Target, hemerythrin from Terasakiella (possibly a single domain of it): MIKIEWDDYLATGIDVIDMDHKILLGLINQVFDVGVEKDDAKLTLILESLADYVDEHFKREEILMQICGYKNLEEHKEKHRKITETVQGLFKIYQTNPALVNIDGFQTFLADWLPTHILNEDHGYKDTLLANRDLIEMVKDRI

Starting binder, a nanobody of 113 residues: EVQLVESGGGVVQPGGSLRLSCVASRIISNSSIMAWYRQTPGNQRDWLATIFKGGITNYADSVKGRFTVSRDNAKNTVYLQMNSLRPEDTALYYCRDIRNSYWGQGTLVTVSS

The two are predicted to dock like this:
Amino acid sequence: MIKIEWDDYLATGIDVIDMDHKILLGLINQVFDVGVEKDDAKLTLILESLADYVDEHFKREEILMQICGYKNLEEHKEKHRKITETVQGLFKIYQTNPALVNIDGFQTFLADWLPTHILNEDHGYKDTLLANRDLIEMVKDRI
Amino acid sequence: EVQLVESGGGVVQPGGSLRLSCVASRIISNSSIMAWYRQTPGNQRDWLATIFKGGITNYADSVKGRFTVSRDNAKNTVYLQMNSLRPEDTALYYCRDIRNSYWGQGTLVTVSS
């Protein structure tokens, strides 16, 4: 398991999205901390929170990409769908039988995935969204 | 429509403490994800703390060990206990229900000698 630290190179420049990314990073690091403590009850609550928040975050990104007319929206949504299935599927297995889930491997996967997804995929929408700040400002308090 | 009202801000000396309150106009359940943010003039809003389902909390490194987020569902209220305050903590403080994405007007905290 590895801890990840926020670095400004991860920033998209869209404040609600960058705040979401910081929260997700913090949850992934809490899987590290609680996994080291071997507190299964806390780990269940953290994994549930992670699964829920990932879904909420992707909905926000997808709404912003849609209203700004990002041309690769459908491809980006498919990548969100795949990771959401992975996270929710592993959480369901964990709820049923924690021994079937390698928490160390799962945390390491997320710790690698999140920065990679931000840099390779979310930065792809950066120019489109920043060019449409007025549209984003109109809706940001409702997403 | 959910409205969130922050209060408890004020002027305090360095090293002092304040407790901020965030009252919701509708019932907030234990399953709501609530967060605290702050903003200084000319800057983006900074995330500070989140309280998740079951009382799981997460903090930004800049406030960890000094700030504590908690909730009282019977009062529809989320709290931010701020200790060991520093001049750099001077900001407008907001709460947010992440699912509903509503922002209030905030409550001003000024830390000065």
């Amino acid at each position: 398991m590895i801890k990840i630290e926020w670095d400004d190179y991860l920033a998209t420049g869209i404040d609600v999205i960058d705040m979401d990314h910081k929260i997700l990073l913090g949850l992934i690091n809490q899987v590290f901390d609680v996994g080291v403590e071997k507190d299964d009850a806390k780990l269940t609550l953290i994994l549930e929170s992670l699964a829920d928040y990932v879904d909420e975050h992707f909905k926000r990104e997808e709404i912003l990409m849609q209203i700004c007319g990002y041309k690769n929206l459908e491809e980006h949504k498919e990548k969100h769908r795949k990771i959401t299935e992975t996270v929710q599927g592993l959480f369901k297995i964990y709820q049923t039988n924690p021994a079937l889930v390698n928490i160390d491997g799962f945390q390491t996967f997320l710790a690698d995935w999140l920065p990679t997804h931000i840099l390779n995929e979310d930065h792809g929408y950066k120019d489109t969204l920043l060019a449409n700040r007025d549209l984003i400002e109109m809706v940001k308090d409702r997403i | 429509e959910v409205q969130l009202v922050e209060s408890g801000g004020g002027v305090v000396q360095p090293g002092g403490s304040l407790r901020l309150s965030c009252v919701a106009s509708r019932i907030i359940s234990n399953s709501s994800i609530m967060a605290w943010y702050r903003q200084t003039p000319g800057n983006q809003r900074d995330w500070l703390a989140t309280i998740f389902k079951g009382g799981i909390t997460n903090y930004a490194d800049s406030v960890k060990g000094r700030f504590t987020v908690s909730r009282d569902n019977a009062k529809n209220t989320v709290y931010l206990q701020m200790n060991s305050l520093r001049p750099e903590d001077t900001a407008l403080y907001y709460c947010r229900d992440i699912r509903n994405s509503y922002w209030g007007q905030g409550t001003l905290v000024t830390v000065s000698s």

The site is a mostly helical face of the target. Its hydrophobic residues include Met19, Ile23, Leu27, Leu45, Ile46 and Tyr53, and its acidic ones include Glu48, Asp52, Glu56 and Asp141. The nanobody meets it mainly with CDR2, CDR3 and framework residues. Numbering runs sequentially along each chain and follows no antibody scheme. All structures and outcomes here come from computation, with no measured affinities behind them.

Q: Is Phe52Met likely to improve, impair or maintain binding?

A: It likely impairs binding severely. In the starting binder, Phe52 of CDR2 rests against the target's Ile23, Leu27 and Ser49. With methionine, no reliable complex is predicted. A flexible chain, though hydrophobic, may be a poor substitute for a broad, rigid ring. The starting design remains the running best.

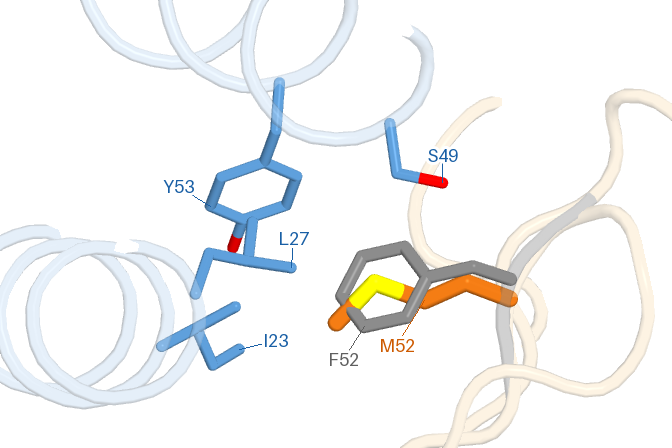
Binder mutation Phe52Met beside target Ile23, Leu27, Ser49 and Tyr53, with the old side chain gray, the new one orange and target residues blue. Throughout, dashed lines are the polar contacts of just the one model drawn; the text follows the consensus of the predictions, so the two can differ.

Q: Could you check whether the Phe52Pro version is a better binder than the running best?

A: No, it is predicted to be a far poorer binder. The ring that covered target Ile23, Leu27 and Ser49 is gone, and the binder's placement becomes uncertain. Proline has little reach and also constrains the backbone, and either could matter. Phe52 stays.

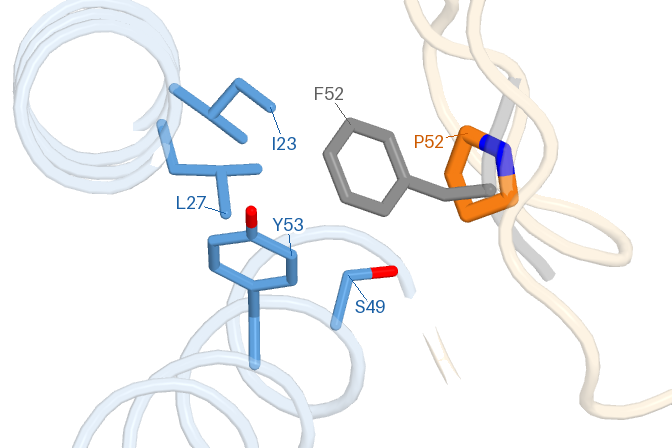
Phe52Pro laid onto the earlier pose, with target Ile23, Leu27, Ser49 and Tyr53.

Q: How does Gly54Leu affect the thermodynamic favourability of binding?

A: Computed favourability goes down sharply. Gly54 in CDR2 only grazes target Leu45, and the leucine design yields no dependable pose. That faint contact does not explain the loss, but the loop may need glycine's backbone freedom or lack room for a side chain. Glycine is kept.

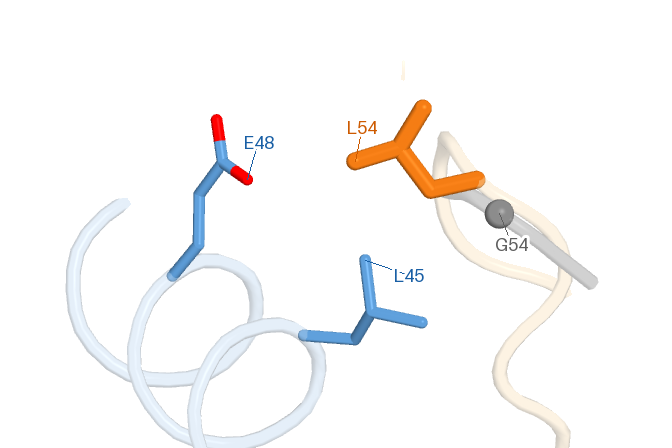
Gly54Leu near target Leu45 and Glu48.

Q: Could you tell me whether Ile98Phe improves affinity?

A: No, predicted affinity drops steeply. Ile98 in CDR3 lies against target Tyr53, while its backbone hydrogen-bonds to target Arg60. With phenylalanine, no convincing bound arrangement emerges, perhaps because the ring is too bulky for this space. The starting design still leads.

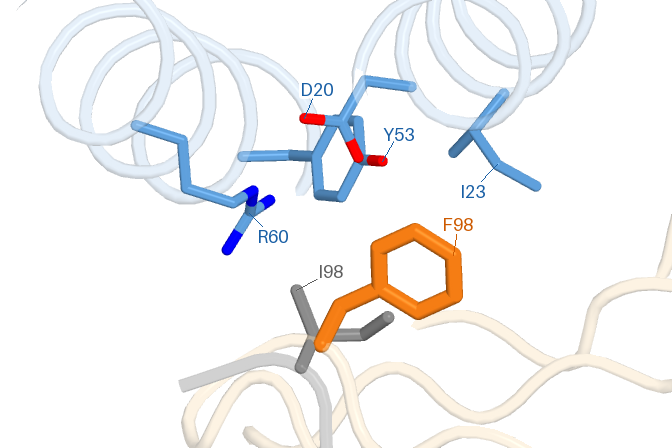
Ile98Phe with target Asp20, Ile23, Tyr53 and Arg60.

Q: Is the Arg99Lys variant a stronger binder?

A: Yes, it is predicted to be stronger. Arg99 in CDR3 both leans on target Glu56 and forms a salt bridge with it. Lysine keeps the packing and the positive charge but loses that bridge.

Elsewhere, binder Phe52 gains contact with target Tyr53, binder Arg45 moves away from the like charge of target Lys140, and binder Gln44 loses a hydrogen bond to the backbone of target Gly13. The benefit may come from this resettling of the interface. The Lys99 design becomes the running best.

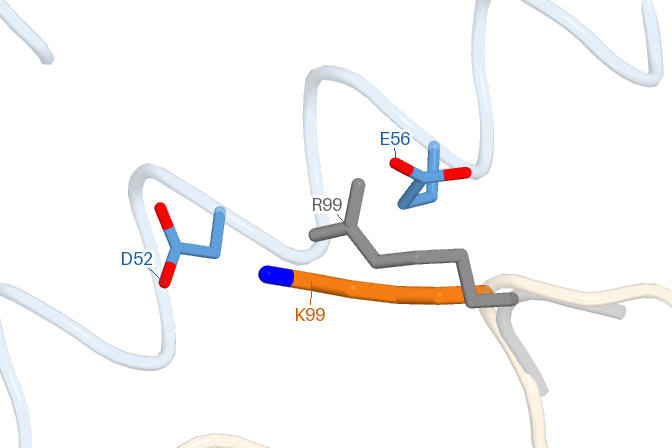
Arg99Lys beside target Asp52 and Glu56.

Q: How does binding shift, if at all, with Ile98Ala?

A: Modelled binding hardly shifts. Alanine gives up isoleucine's contact with target Tyr53, but its backbone makes a hydrogen bond to target Arg60. In the framework, Arg45 and Trp103 replace Trp47 against target Met19, and Arg45 again nears target Lys140. Position 98 seems to tolerate shrinking better than added bulk. With no clear gain, Ile98 stays.

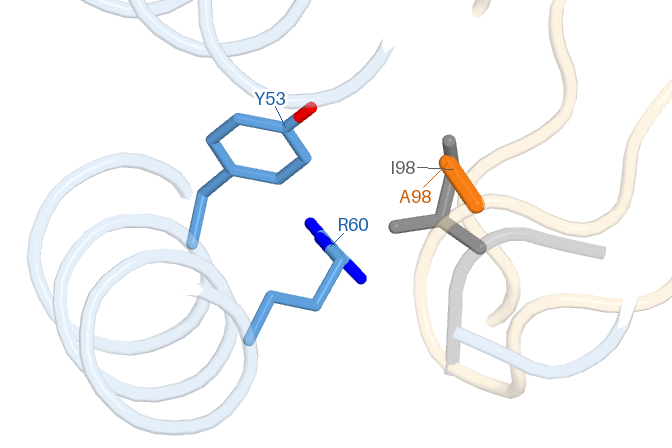
Ile98Ala with target Tyr53 and Arg60.

Q: Would you expect Phe52Gly to improve, impair or maintain binding?

A: It likely impairs binding greatly. In the running best, Phe52 spans target Ile23, Leu27, Ser49 and Tyr53. Glycine leaves no side chain to cover that surface, which plausibly explains why no trustworthy pose is found. The mutation is dropped.

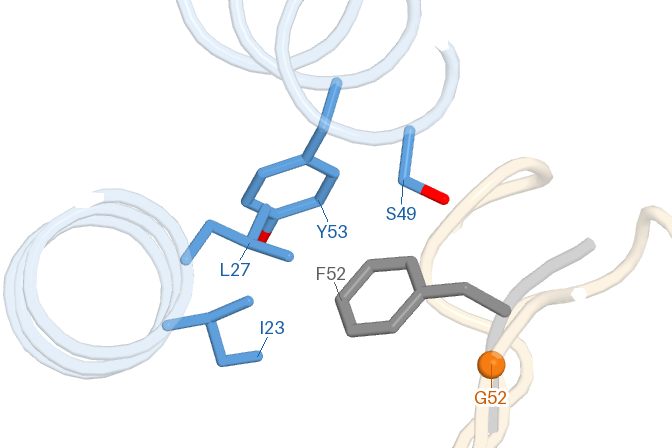
Phe52Gly with target Ile23, Leu27, Ser49 and Tyr53.

Q: Is the Thr50Val version a better binder than the running best?

A: Yes, it is predicted to be the better binder. Thr50 in CDR2 just brushes target Ile23, whereas valine packs against it, and binder Phe52 gives up its own contact with that residue. Valine has nearly threonine's shape, with a methyl in place of the hydroxyl, so it probably suits this nonpolar neighbour better. The running best now carries Val50 and Lys99.

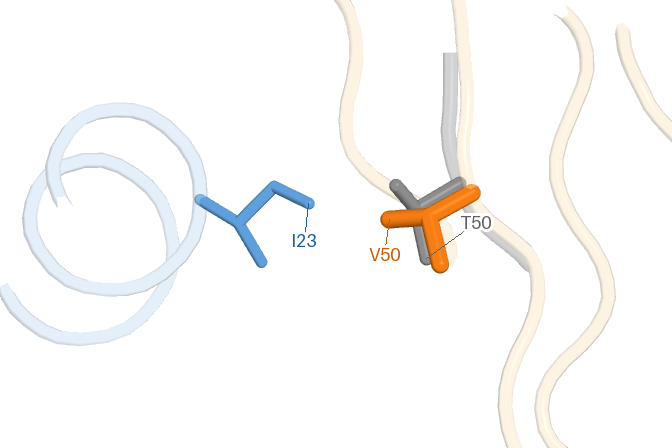
Thr50Val beside target Ile23.

Q: What does Lys99Arg do to the thermodynamic favourability of binding?

A: Computed favourability goes down. In the running best, Lys99 forms a salt bridge with target Asp52 and lies along target Glu56. Arginine keeps these contacts and also bridges to Glu56, while the backbone of binder Ile98 gains a hydrogen bond to target Arg60.

The contacts do not explain the decline, but it agrees with the earlier preference for lysine here. An extra salt bridge is no guarantee of improvement. Lys99 is retained.

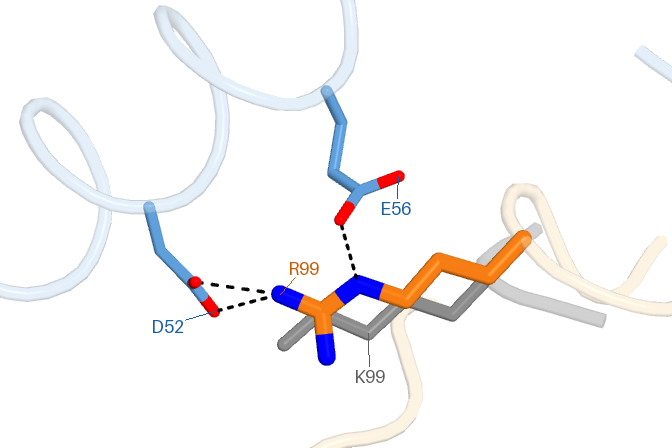
Lys99Arg with target Asp52 and Glu56.

Q: Does Phe52Leu improve this binder's affinity for the target?

A: No, expected affinity falls a long way. Phe52 now sits against target Leu27, Ser49 and Tyr53, and with leucine the complex cannot be modelled with confidence. Leucine is hydrophobic but smaller and not flat, which suggests that shape matters here. The running best is unchanged.

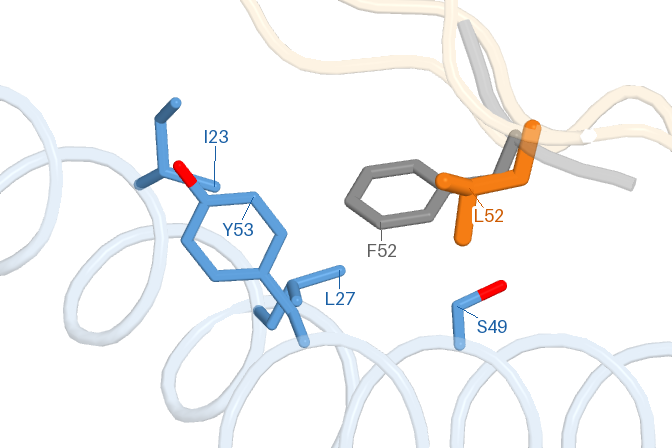
Phe52Leu laid onto the earlier pose, with target Ile23, Leu27, Ser49 and Tyr53.

Q: Is the Arg96Ser variant a stronger binder?

A: No, it is predicted to be weaker. Arg96 in CDR3 has only glancing contact with target Val16, Lys140 and Ile143. Serine makes no lasting contact, although binder Ile56 newly meets target Lys42. Such light contacts explain little. Arginine's reach may help near the end of the target chain, where it hydrogen-bonds to the Ile143 backbone in the starting design. Arg96 stays.

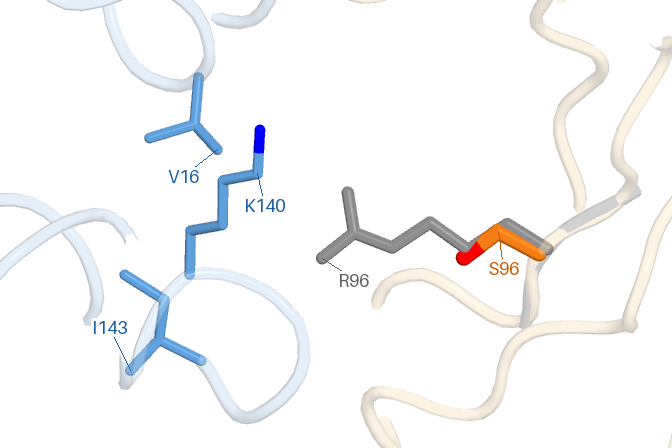
Arg96Ser with target Val16, Lys140 and Ile143.

Q: Can you tell me how binding shifts, if at all, with Asn58Phe?

A: Predicted binding stays about level. Asn58 in CDR2 rests on target Gly26 and hydrogen-bonds to its backbone. Phenylalanine trades that bond for wider packing across target Ile23, Gly26 and Leu27.

Among other changes, binder Phe52 regains target Ile23, but binder Tyr37 leaves target Met19 and binder Ile56 leaves target Leu45. The gains and losses may cancel, so Asn58 is kept.

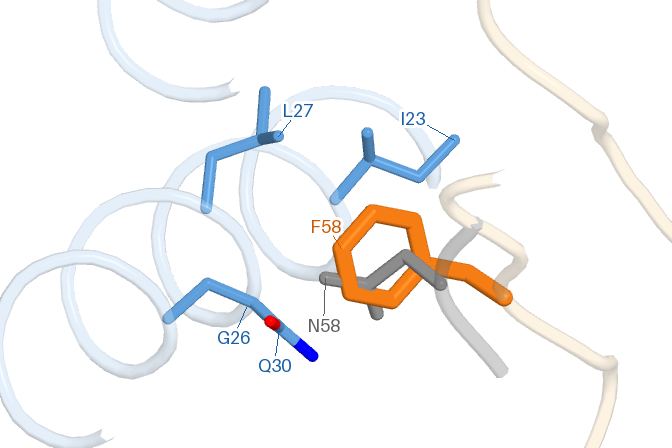
Asn58Phe with target Ile23, Gly26, Leu27 and Gln30.

Q: Is Phe52Thr likely to improve, impair or maintain binding?

A: It likely impairs binding badly. A short, polar side chain replaces the ring lying on target Leu27, Ser49 and Tyr53, and no credible docking results. Threonine presumably cannot cover the same surface. The design is set aside.

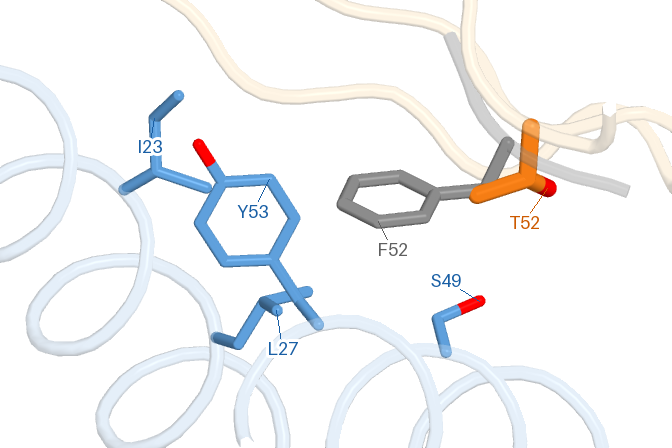
Phe52Thr laid onto the earlier pose, with target Ile23, Leu27, Ser49 and Tyr53.

Q: Would you check whether the Ile56Gly version binds better than the running best?

A: No, it is computed to be a much poorer binder. Ile56 in CDR2 nestles against target Leu45 and Ile46, and with glycine the bound position is left unresolved. Removing the side chain probably costs that hydrophobic packing and may also loosen the loop. Ile56 remains.

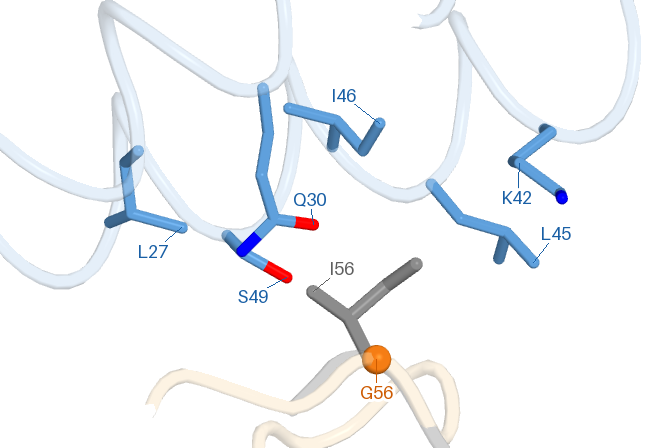
Ile56Gly laid onto the earlier pose, with target Leu27, Gln30, Lys42, Leu45, Ile46 and Ser49.

Q: How is the thermodynamic favourability of binding affected by Asn58Val?

A: Computed favourability goes up greatly. Valine gives up asparagine's packing and hydrogen bond at target Gly26 and settles against target Ile23 and Leu27. Binder Phe52 also recovers target Ile23, while binder Gln44 and Ser101 lose their packing on target Asp15 and Ile143, respectively.

Phenylalanine reaches the same hydrophobic residues without a net gain, so valine's compactness may be what counts: binder Tyr37 and Ile56 keep their contacts. Val58 joins Val50 and Lys99 in the running best.

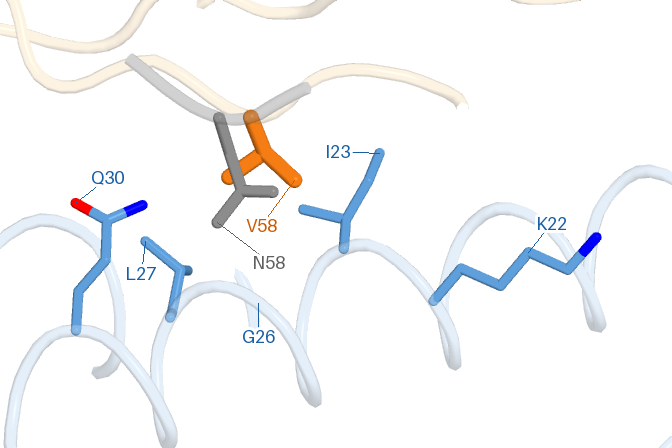
Asn58Val with target Lys22, Ile23, Gly26, Leu27 and Gln30.

Q: Could you tell me whether Phe52Ile improves affinity?

A: No, predicted affinity drops heavily. Isoleucine holds on to target Ile23 and Tyr53 but loses the ring's contacts with Leu27 and Ser49. Binder Ile98 picks up target Met19, yet the framework loses Gln44's hydrogen bond to target Glu137, Arg45's salt bridge to target Asp141 and Trp47's packing on target Ile23. The ring may therefore help seat the whole nanobody. Phe52 is kept.

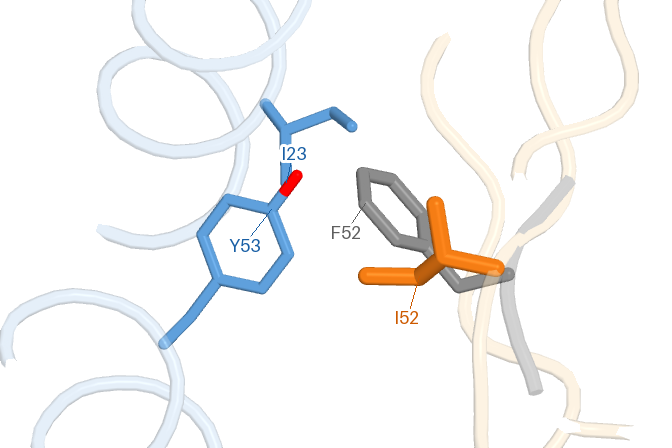
Phe52Ile with target Ile23 and Tyr53, the old binder laid onto the new pose.

The best design overall combines Thr50Val, Asn58Val and Arg99Lys. It is predicted to bind far better than the start, and its interface is modelled with confidence.

Final binder: EVQLVESGGGVVQPGGSLRLSCVASRIISNSSIMAWYRQTPGNQRDWLAVIFKGGITVYADSVKGRFTVSRDNAKNTVYLQMNSLRPEDTALYYCRDIKNSYWGQGTLVTVSS

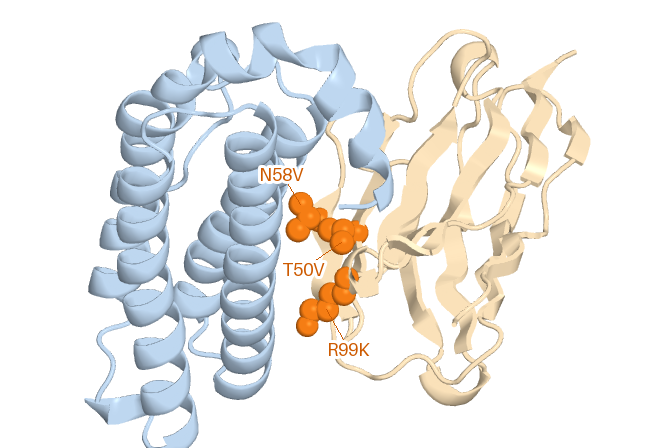
The whole final complex, with the target pale blue, the binder pale orange and the side chains that differ from the start as orange spheres.

For this target, the predictions favor a close hydrophobic fit from CDR2. Binder position 52 needs phenylalanine, among the residues tried, to span target Ile23, Leu27, Ser49 and Tyr53. Compact valines suit position 50, against target Ile23, and position 58, against target Ile23 and Leu27. Ile56 should stay on target Leu45 and Ile46.

In CDR3, the predictions favor lysine over arginine at 99, facing target Asp52 and Glu56, and arginine over serine at 96, near target Ile143. Binder Tyr37 and Trp47 on target Met19, and the salt bridges from binder Arg45 to target Asp141 and binder Lys53 to target Glu48, also contribute contacts, though these positions are untested. The changes to avoid are smaller, non-aromatic residues at 52, loss of the side chain at 56, leucine in place of Gly54 and phenylalanine at 98.